Nanobody design against an antibiotic biosynthesis monooxygenase

Target, an antibiotic biosynthesis monooxygenase from the Terrabacteria group (possibly a single domain): MRDCEVPPYPILEAVMLQIKPGTASAFEAAFRQASPIIASMRGYGGHDLHRCLEIPGKYLLLVRWETLEDRAIASY

Starting nanobody: QVQLQESGGGSVQPGGSLTLSCAASGYTDRIFLMGWFRQAPGKENEGVAAISRRSSSTTYADSVKGRFTISRDNAKDTVYLRMNSLKPEDTAIYYCASDNIYRDTGTGDVYWGQGTQVTVSS

Structure prediction before any mutation:
């Protein structure tokens, strides 16, 4: 039997970010400085930032939440 | 679109103080975070400080903790960076950054201004 576990943070928020081409280094430095604010939110279960190699300036930000309400309440 | 305008840069002696301002205009009601990064000549970009739009949550780079304070005026969509005890190594162009997050489409944009020069020299 394959092990099928429900992850502890089952709600996945996905945000496609578009930044000005040629500014990746600046964006990544700014994001690294700001990411602890994201991490302080209720229900936060982690995040990942992925850079698209084929599309300049496109990033995928994934944030995991314990519940949908936590994601909604953490809204900006 | 969001437009960011930095101001408050200049020259100061070591130990001096400056306050930078960053005013946001345009579609500002979706702003999640605002913050500062800097680039010294020949150096990589370094994050300095950030603040949340809704909460008082702040972060600082280790190199500026205890000397710099980020704050915001929500009514003006403006963030400030009060820089005390300035050192020659703080010399850099300081850039304000902001994001807009659109949860209905799962998208976002990131903006920054043209930068303001801070020079700390004797």
């Amino acid at each position: 039997m394959r092990d099928c576990e429900v992850p502890p943070y089952p709600i996945l928020e996905a945000v496609m970010l578009q930044i000005k081409p040629g500014t990746a280094s600046a964006f990544e430095a700014a994001f690294r400085q700001a990411s602890p604010i994201i991490a302080s939110m209720r229900g936060y279960g982690g995040h990942d930032l992925h850079r698209c190699l084929e599309i300049p300036g496109k990033y995928l930000l994934l944030v995991r939440w314990e519940t949908l309400e936590d994601r909604a309440i953490a809204s900006y | 679109q969001v437009q960011l305008q930095e101001s408050g840069g200049g020259s100061v002696q070591p130990g001096g103080s400056l306050t930078l301002s960053c005013a946001a205009s345009g579609y500002t009601d979706r702003i999640f975070l605002m913050g500062w990064f800097r680039q010294a000549p020949g150096k990589e970009n370094e994050g300095v400080a950030a603040i949340s739009r809704r909460s008082s949550s702040t972060t600082y780079a280790d190199s500026v903790k205890g000397r710099f304070t980020i704050s915001r005026d929500n009514a003006k969509d403006t963030v400030y960076l009060r820089m005390n005890s300035l050192k020659p190594e703080d010399t850099a162009i300081y850039y304000c950054a902001s994001d807009n997050i659109y949860r209905d489409t799962g998208t976002g944009d990131v903006y920054w201004g043209q930068g303001t020069q801070v020079t700390v020299s004797s």

The site comprised the target's helical stretch from Ser25 to Ser40, its Glu13–Gln18 strand, nearby loop residues and the chain end from Arg71 to Tyr76. The nanobody's framework and CDR2 lay against the helical stretch, while CDR3 ran along the strand. Numbering is sequential along each chain, with no antibody scheme applied.

Nothing here was made or assayed, so all structures and binding effects are predictions. Each variant was built on the best design so far, called the parent sequence, and all mutations are in the nanobody.

Variant 1. The R30N, N100T variant's predicted affinity sank far below that of the parent sequence. Neither Arg30 in CDR1 nor Asn100 in CDR3 had made steady contact with the target, so the contacts did not explain why the variant could not be placed reliably.

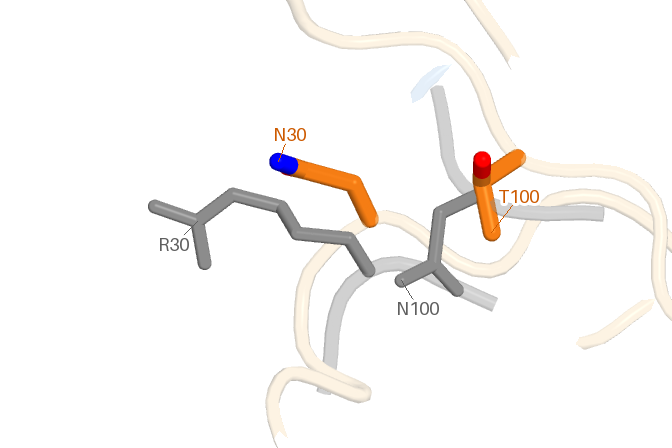
R30N and N100T, with old side chains in gray and new ones in orange; target residues, blue in the close-ups, are too distant to be drawn here. Here and below, any dashes link polar atoms that lie close in one sampled model; the text counts only contacts that most of the models share.

Variant 2. D109N was predicted to enhance affinity. In CDR3, Asp109 had only grazed the target's Leu17 and Gln18, whereas Asn109 hydrogen-bonded to the Gln18 backbone. An amide can donate a hydrogen bond where a carboxylate cannot, which probably suited this strand edge. The nanobody's Arg103 also gained a backbone hydrogen bond to Arg71, and its Trp112 reached Ala30. This became the parent sequence.

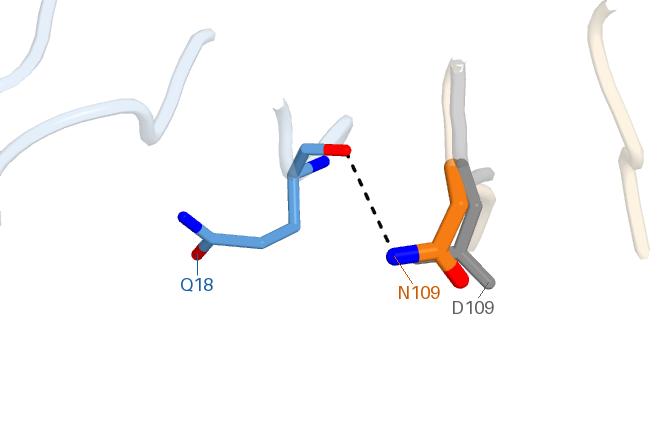
D109N beside the target's Gln18.

Variant 3. L33R, I51L and T107I came next, and predicted affinity worsened sharply, with no dependable binding position. Leu33 in CDR1 had rested on the target's Ile37 and Ile38, while Ile51 and Thr107 made only glancing contacts. Placing a charge against that hydrophobic pair was a plausible cause, though it was not tried alone.

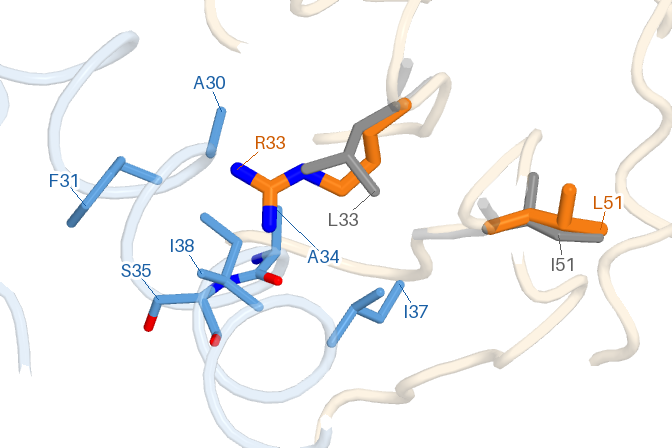
L33R and I51L laid onto the parent's pose, near the target's Ala34, Ile37 and Ile38.

Variant 4. With F32R, affinity probably fell far below that of the parent sequence. Phe32 in CDR1 had lain against the target's Tyr76, and the arginine variant found no convincing pose. The aromatic contact may have mattered in this sequence background.

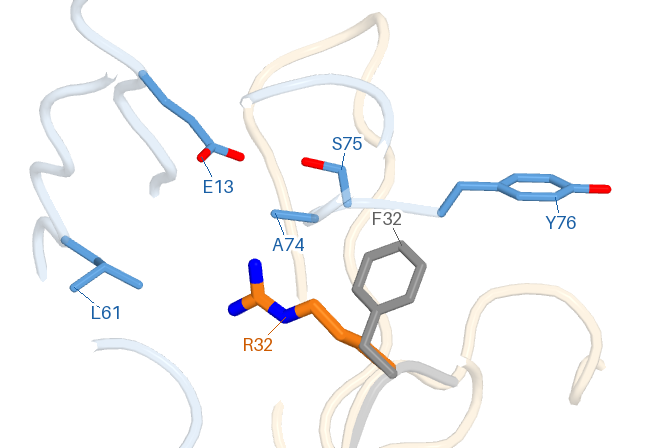
F32R near the target's Ala74, Ser75 and Tyr76.

Variant 5. F32R with G106M was predicted to reduce affinity greatly. Arg32 contacted the target's Ser75 and Tyr76. In CDR3, Met106 kept the glycine's backbone pairing with Met16 and added packing on Glu13 and Ala14. However, the nanobody's Arg54 and Arg103 lost hydrogen bonds to Tyr76 and Arg71, respectively, suggesting a looser hold on the chain end.

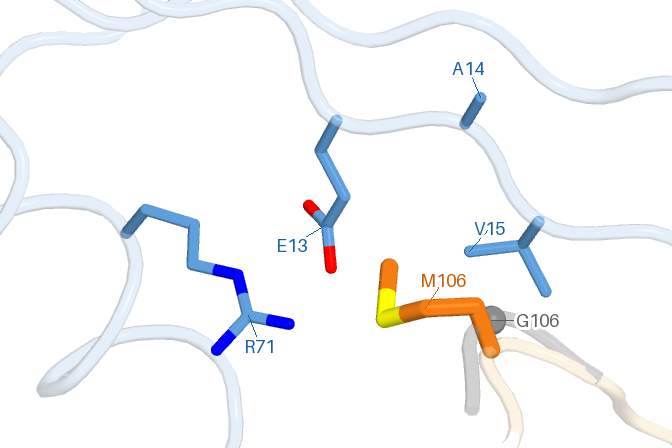
G106M beside the target's Glu13, Ala14, Val15 and Arg71.

Variant 6. For T59K with G106S, predicted affinity worsened steeply, and the pose was unresolved. Thr59 in CDR2 had hydrogen-bonded to the side chain and backbone of the target's Gln33 while touching Pro36 and Ile37. A long, flexible lysine probably could not reproduce that close fit, although the change at Gly106, which had paired with the target's Met16, was not separated from it.

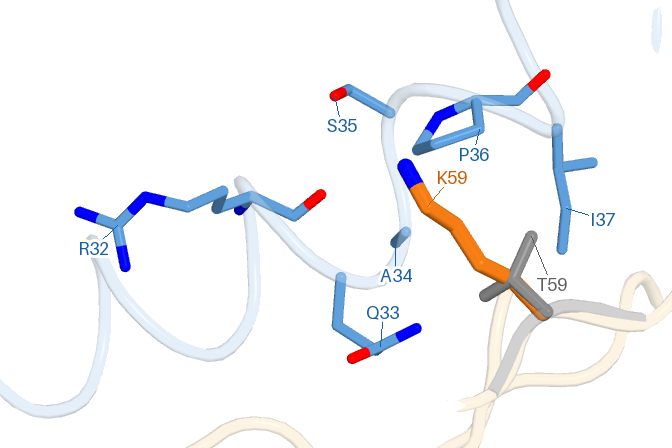
T59K laid onto the parent's pose, near the target's Gln33, Pro36 and Ile37.

Variant 7. The G108K variant's computed affinity dropped far below that of the parent sequence, and no reliable complex emerged. Gly108 in CDR3 had made backbone hydrogen bonds with the target's Met16 and Gln18. Such close pairing may have left no room for a long side chain, or required a conformation that favors glycine.

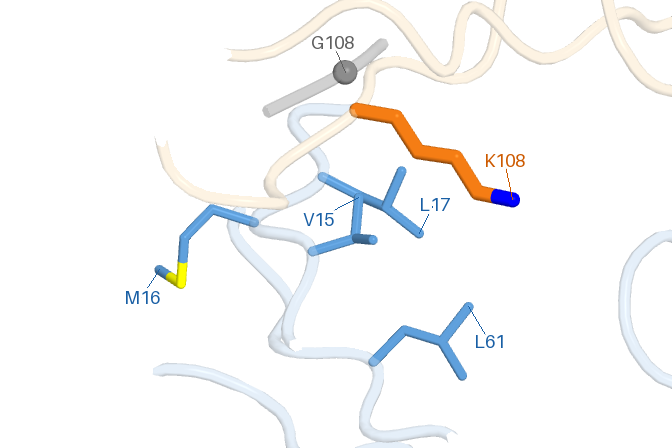
G108K laid onto the parent's pose, near the target's Val15, Met16, Leu17 and Leu61.

Variant 8. F32R with D99L was predicted to enhance affinity. Arg32 stayed on the target's Tyr76, and in CDR3 Leu99 brushed Leu17, where Asp99 had made no steady contact. The nanobody's Ser52 and Tyr60 gained hydrogen bonds to Ser75 and Gln33, while its Arg54 left Tyr76. Because F32R alone had fared badly, D99L made the difference in the Arg32 background, perhaps by removing a charge near a hydrophobic surface. Both mutations entered the parent sequence.

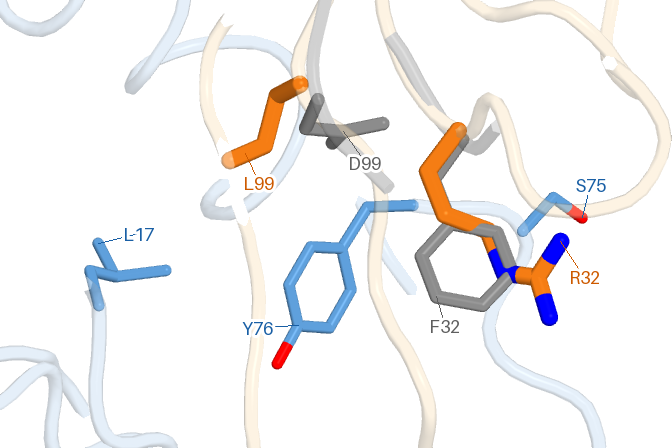
F32R and D99L with the target's Leu17, Ser75 and Tyr76.

Variant 9. With R30S, S57R and G106M, predicted affinity was roughly maintained. Position 30 stayed clear of the target. In CDR2, Ser57 had touched only Ile37, whereas Arg57 also reached Met41 and hydrogen-bonded to Ser40. Met106 added packing on Glu13. The extra contacts brought no net gain, and the parent sequence stood.

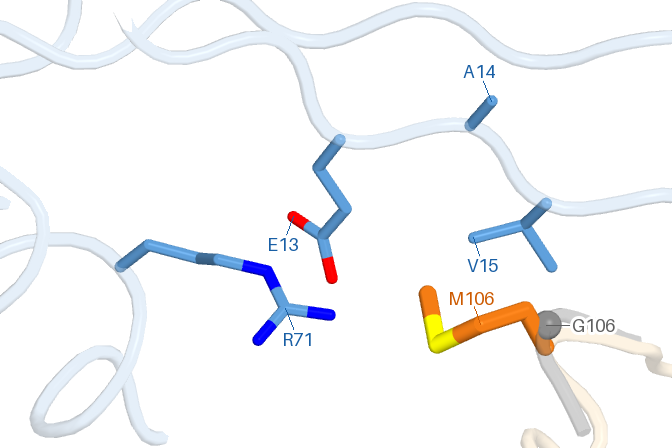
G106M near the target's Glu13, Ala14, Val15 and Arg71.

Variant 10. The I51V, L99E, V110I variant's affinity probably sank far below that of the parent sequence, and its placement was uncertain. Ile51 had only skimmed the target's Ile37. Glu99 put a negative charge back near Leu17, and Ile110 enlarged a CDR3 valine that had fitted against Ile19 and Phe27. Either could have hurt, but none of the mutations was isolated.

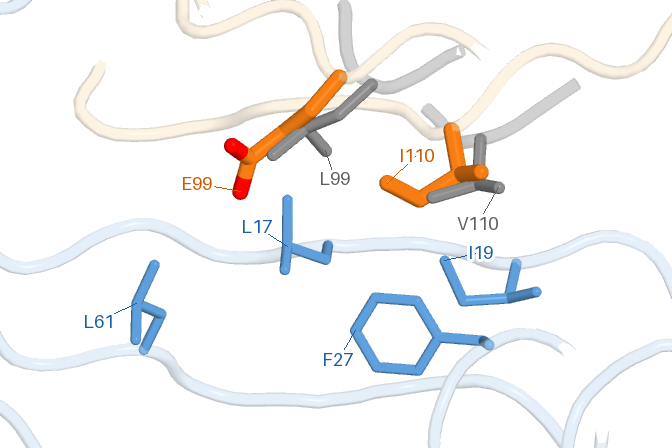
V110I and L99E with the target's Leu17, Ile19, Phe27 and Leu61.

Variant 11. R30S, R32F and S57R together were predicted to reduce affinity. Ser30 made no steady contact, and Arg57 again bonded to the target's Ser40 but missed Met41. The restored Phe32 touched Ile38 and Met41 as well as Tyr76, while the nanobody's Ser52 lost its bond to Ser75. Phe32 and Arg57 may have competed for the space around Met41, so the preferred residue at position 32 appeared to depend on the rest of the sequence.

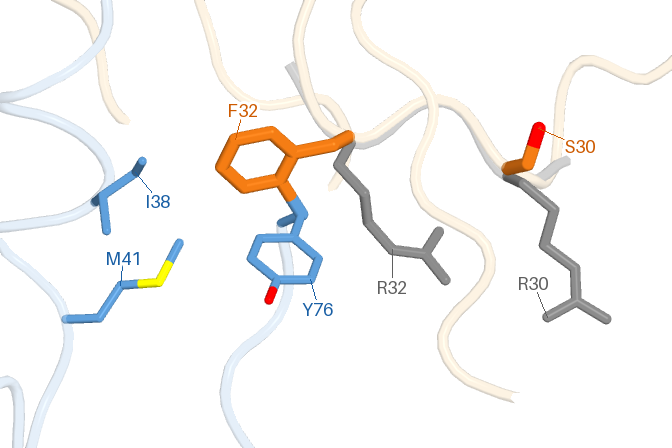
R32F and R30S, with the target's Ile38, Met41 and Tyr76.

Variant 12. For S57R with G106M, predicted affinity was about maintained. Arg57 spanned the target's Ile37, Ser40 and Met41, and Met106 touched Glu13 while still pairing with Met16. The nanobody's Ser52 traded its Ser75 bond for contact with Tyr76. The match with variant 9 suggested that R30S had mattered little.

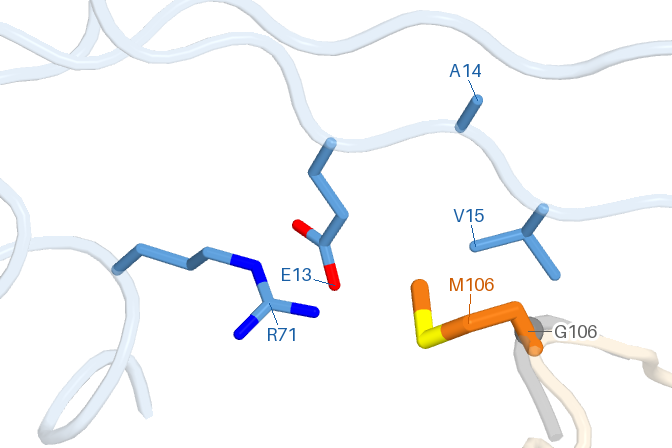
G106M with the target's Glu13, Ala14, Val15 and Arg71.

Variant 13. The S57R, N100V, G106S variant's affinity probably rose above that of the parent sequence. Arg57 again laid its aliphatic stem across the target's Ile37 and Met41 and bonded to Ser40. Ser106 kept the Met16 pairing, Val100 made no steady contact, and the nanobody's Leu33 gained contact with Ile38. The advantage over variant 12 lay in Val100, Ser106 or both, possibly through the shape of CDR3, as neither added a contact. All three mutations were carried forward.

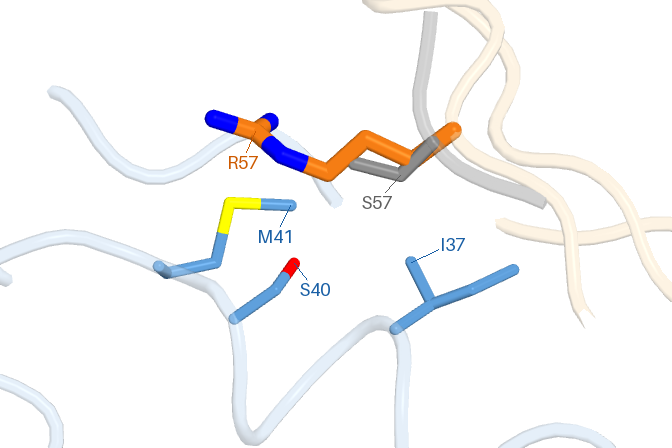
S57R against the target's Ile37, Ser40 and Met41.

Variant 14. T59K with I101R was predicted to reduce affinity severely, and no credible pose was found. Lysine again displaced Thr59 and its hydrogen bonds to the target's Gln33. Arginine replaced Ile101, which had made a hydrophobic contact from CDR3 to Val15 and Tyr76. Either loss might have been enough.

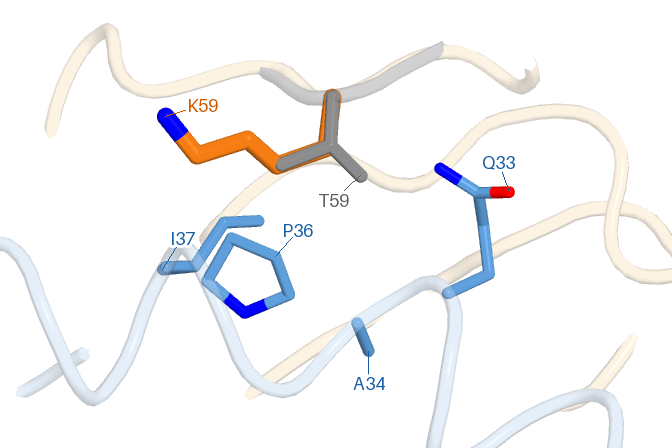
T59K laid onto the parent's pose, beside the target's Gln33, Ala34, Pro36 and Ile37.

Variant 15. With A50H, R54K and R103K, predicted affinity worsened greatly. In CDR2, Ala50 had sat on the target's Ala34. The bulkier His50 also reached Ala30 and bonded to Gln33, but the nanobody's Ala61 lost its own Gln33 bond, which suggested crowding. Lys54 barely reached Tyr76, where Arg54 had rested on Ser75. Lys103 kept the Glu13 salt bridge but lost the Ala74 hydrogen bond and packing on Arg71, probably because lysine lacks arginine's broad, flat head.

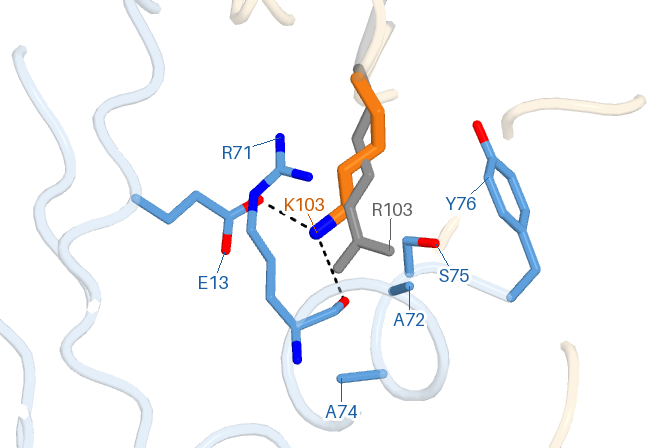
R103K among the target's Glu13, Arg71, Ala74 and Tyr76.

Variant 16. The S52R variant's modelled affinity fell far below that of the parent sequence. Ser52 in CDR2 had hydrogen-bonded to the backbone of the target's Tyr76. Arg52 instead lay on Ile37 and Met41, apparently pushing the nanobody's Arg57 off Met41. Its Asn109 also lost the bond to Gln18, hinting at a wider shift.

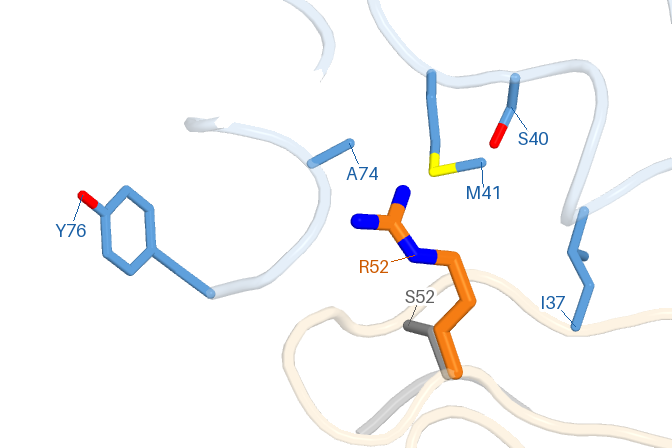
S52R near the target's Ile37, Ser40, Met41 and Tyr76.

Variant 17. R32L with T59Y was predicted to reduce affinity substantially. Leu32 still touched the target's Tyr76. Tyr59 kept the packing on Pro36 and Ile37 but lost the threonine's hydrogen bonds to Gln33. The nanobody's Leu33, Asn45 and Ala50 also lost helix contacts, as though the large ring had propped the surfaces apart.

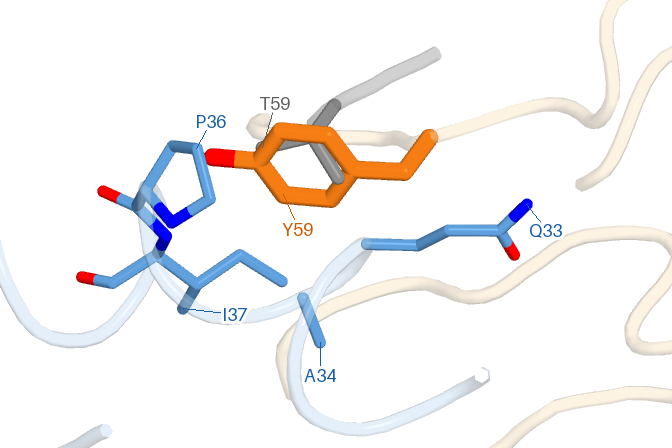
T59Y beside the target's Gln33, Ala34, Pro36 and Ile37.

Variant 18. For I51F with R54L, predicted affinity worsened. Both CDR2 positions kept their contacts, Phe51 grazing the target's Ile37 and Leu54 resting on Ser75. The cost may have been indirect, since the nanobody's Leu33 left Ile38, its Ser52 stopped packing on Tyr76 and its Arg103 lost the bond to Ala74.

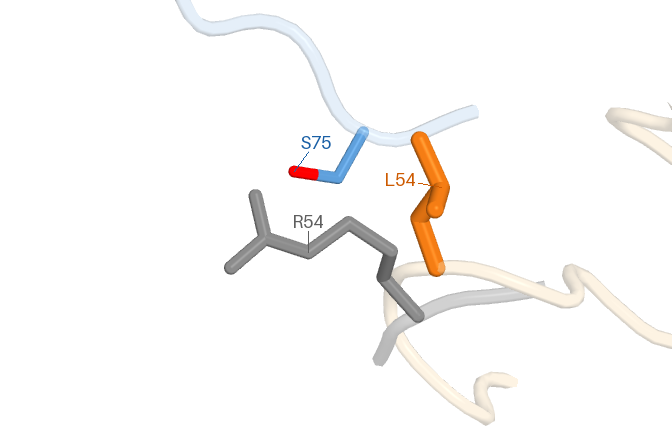
R54L beside the target's Ser75.

Variant 13 was the best design overall, carrying F32R, S57R, D99L, N100V, G106S and D109N. It had a confidently modelled interface and was predicted to bind far better than the starting nanobody.

Final sequence: QVQLQESGGGSVQPGGSLTLSCAASGYTDRIRLMGWFRQAPGKENEGVAAISRRSSRTTYADSVKGRFTISRDNAKDTVYLRMNSLKPEDTAIYYCASLVIYRDTSTGNVYWGQGTQVTVSS

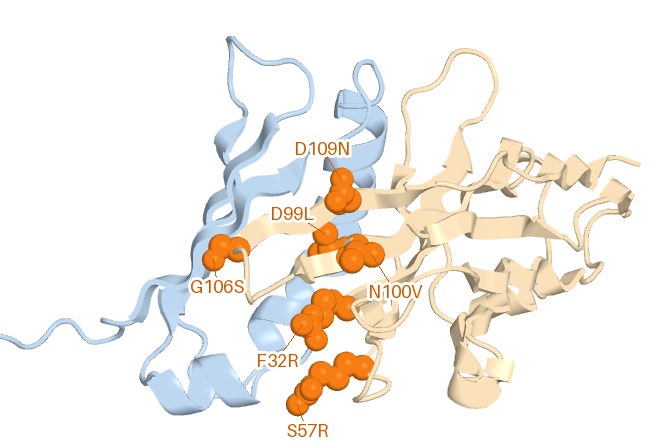
The final complex, with the target in pale blue, the nanobody in pale orange and side chains that differ from the start as orange spheres.

Along the target's strand, the predictions favored CDR3 backbone pairing with Met16 and Gln18, with glycine at nanobody position 108, a hydrogen-bond donor at 109 and leucine rather than an acid at 99. Position 106 accepted serine or methionine. Hydrophobic Ile101 covered the target's Val15, Val110 and Trp112 covered Phe27, and Arg103 linked Glu13 to the chain end.

Along the helices, the predictions favored hydrophobic Leu33 against the target's Ile37 and Ile38, small Ala50 against Ala34, and short, polar Thr59 at Gln33, with framework Phe37 and Asn45 at Ala26 and Ser25. At the target's Tyr76 they favored a small hydrogen-bonding Ser52. Arginine at 57 could reach Ser40 and Met41, while arginine at 32 was favored only alongside Leu99.

The clearest things to avoid were long, charged side chains at nanobody positions 52 and 108. Variants that enlarged 50 or 59, or put a charge at 33 or 101, were also predicted to bind far worse, though those mutations always came with others. Added contacts alone did not ensure a predicted gain, especially where existing hydrogen bonds were lost.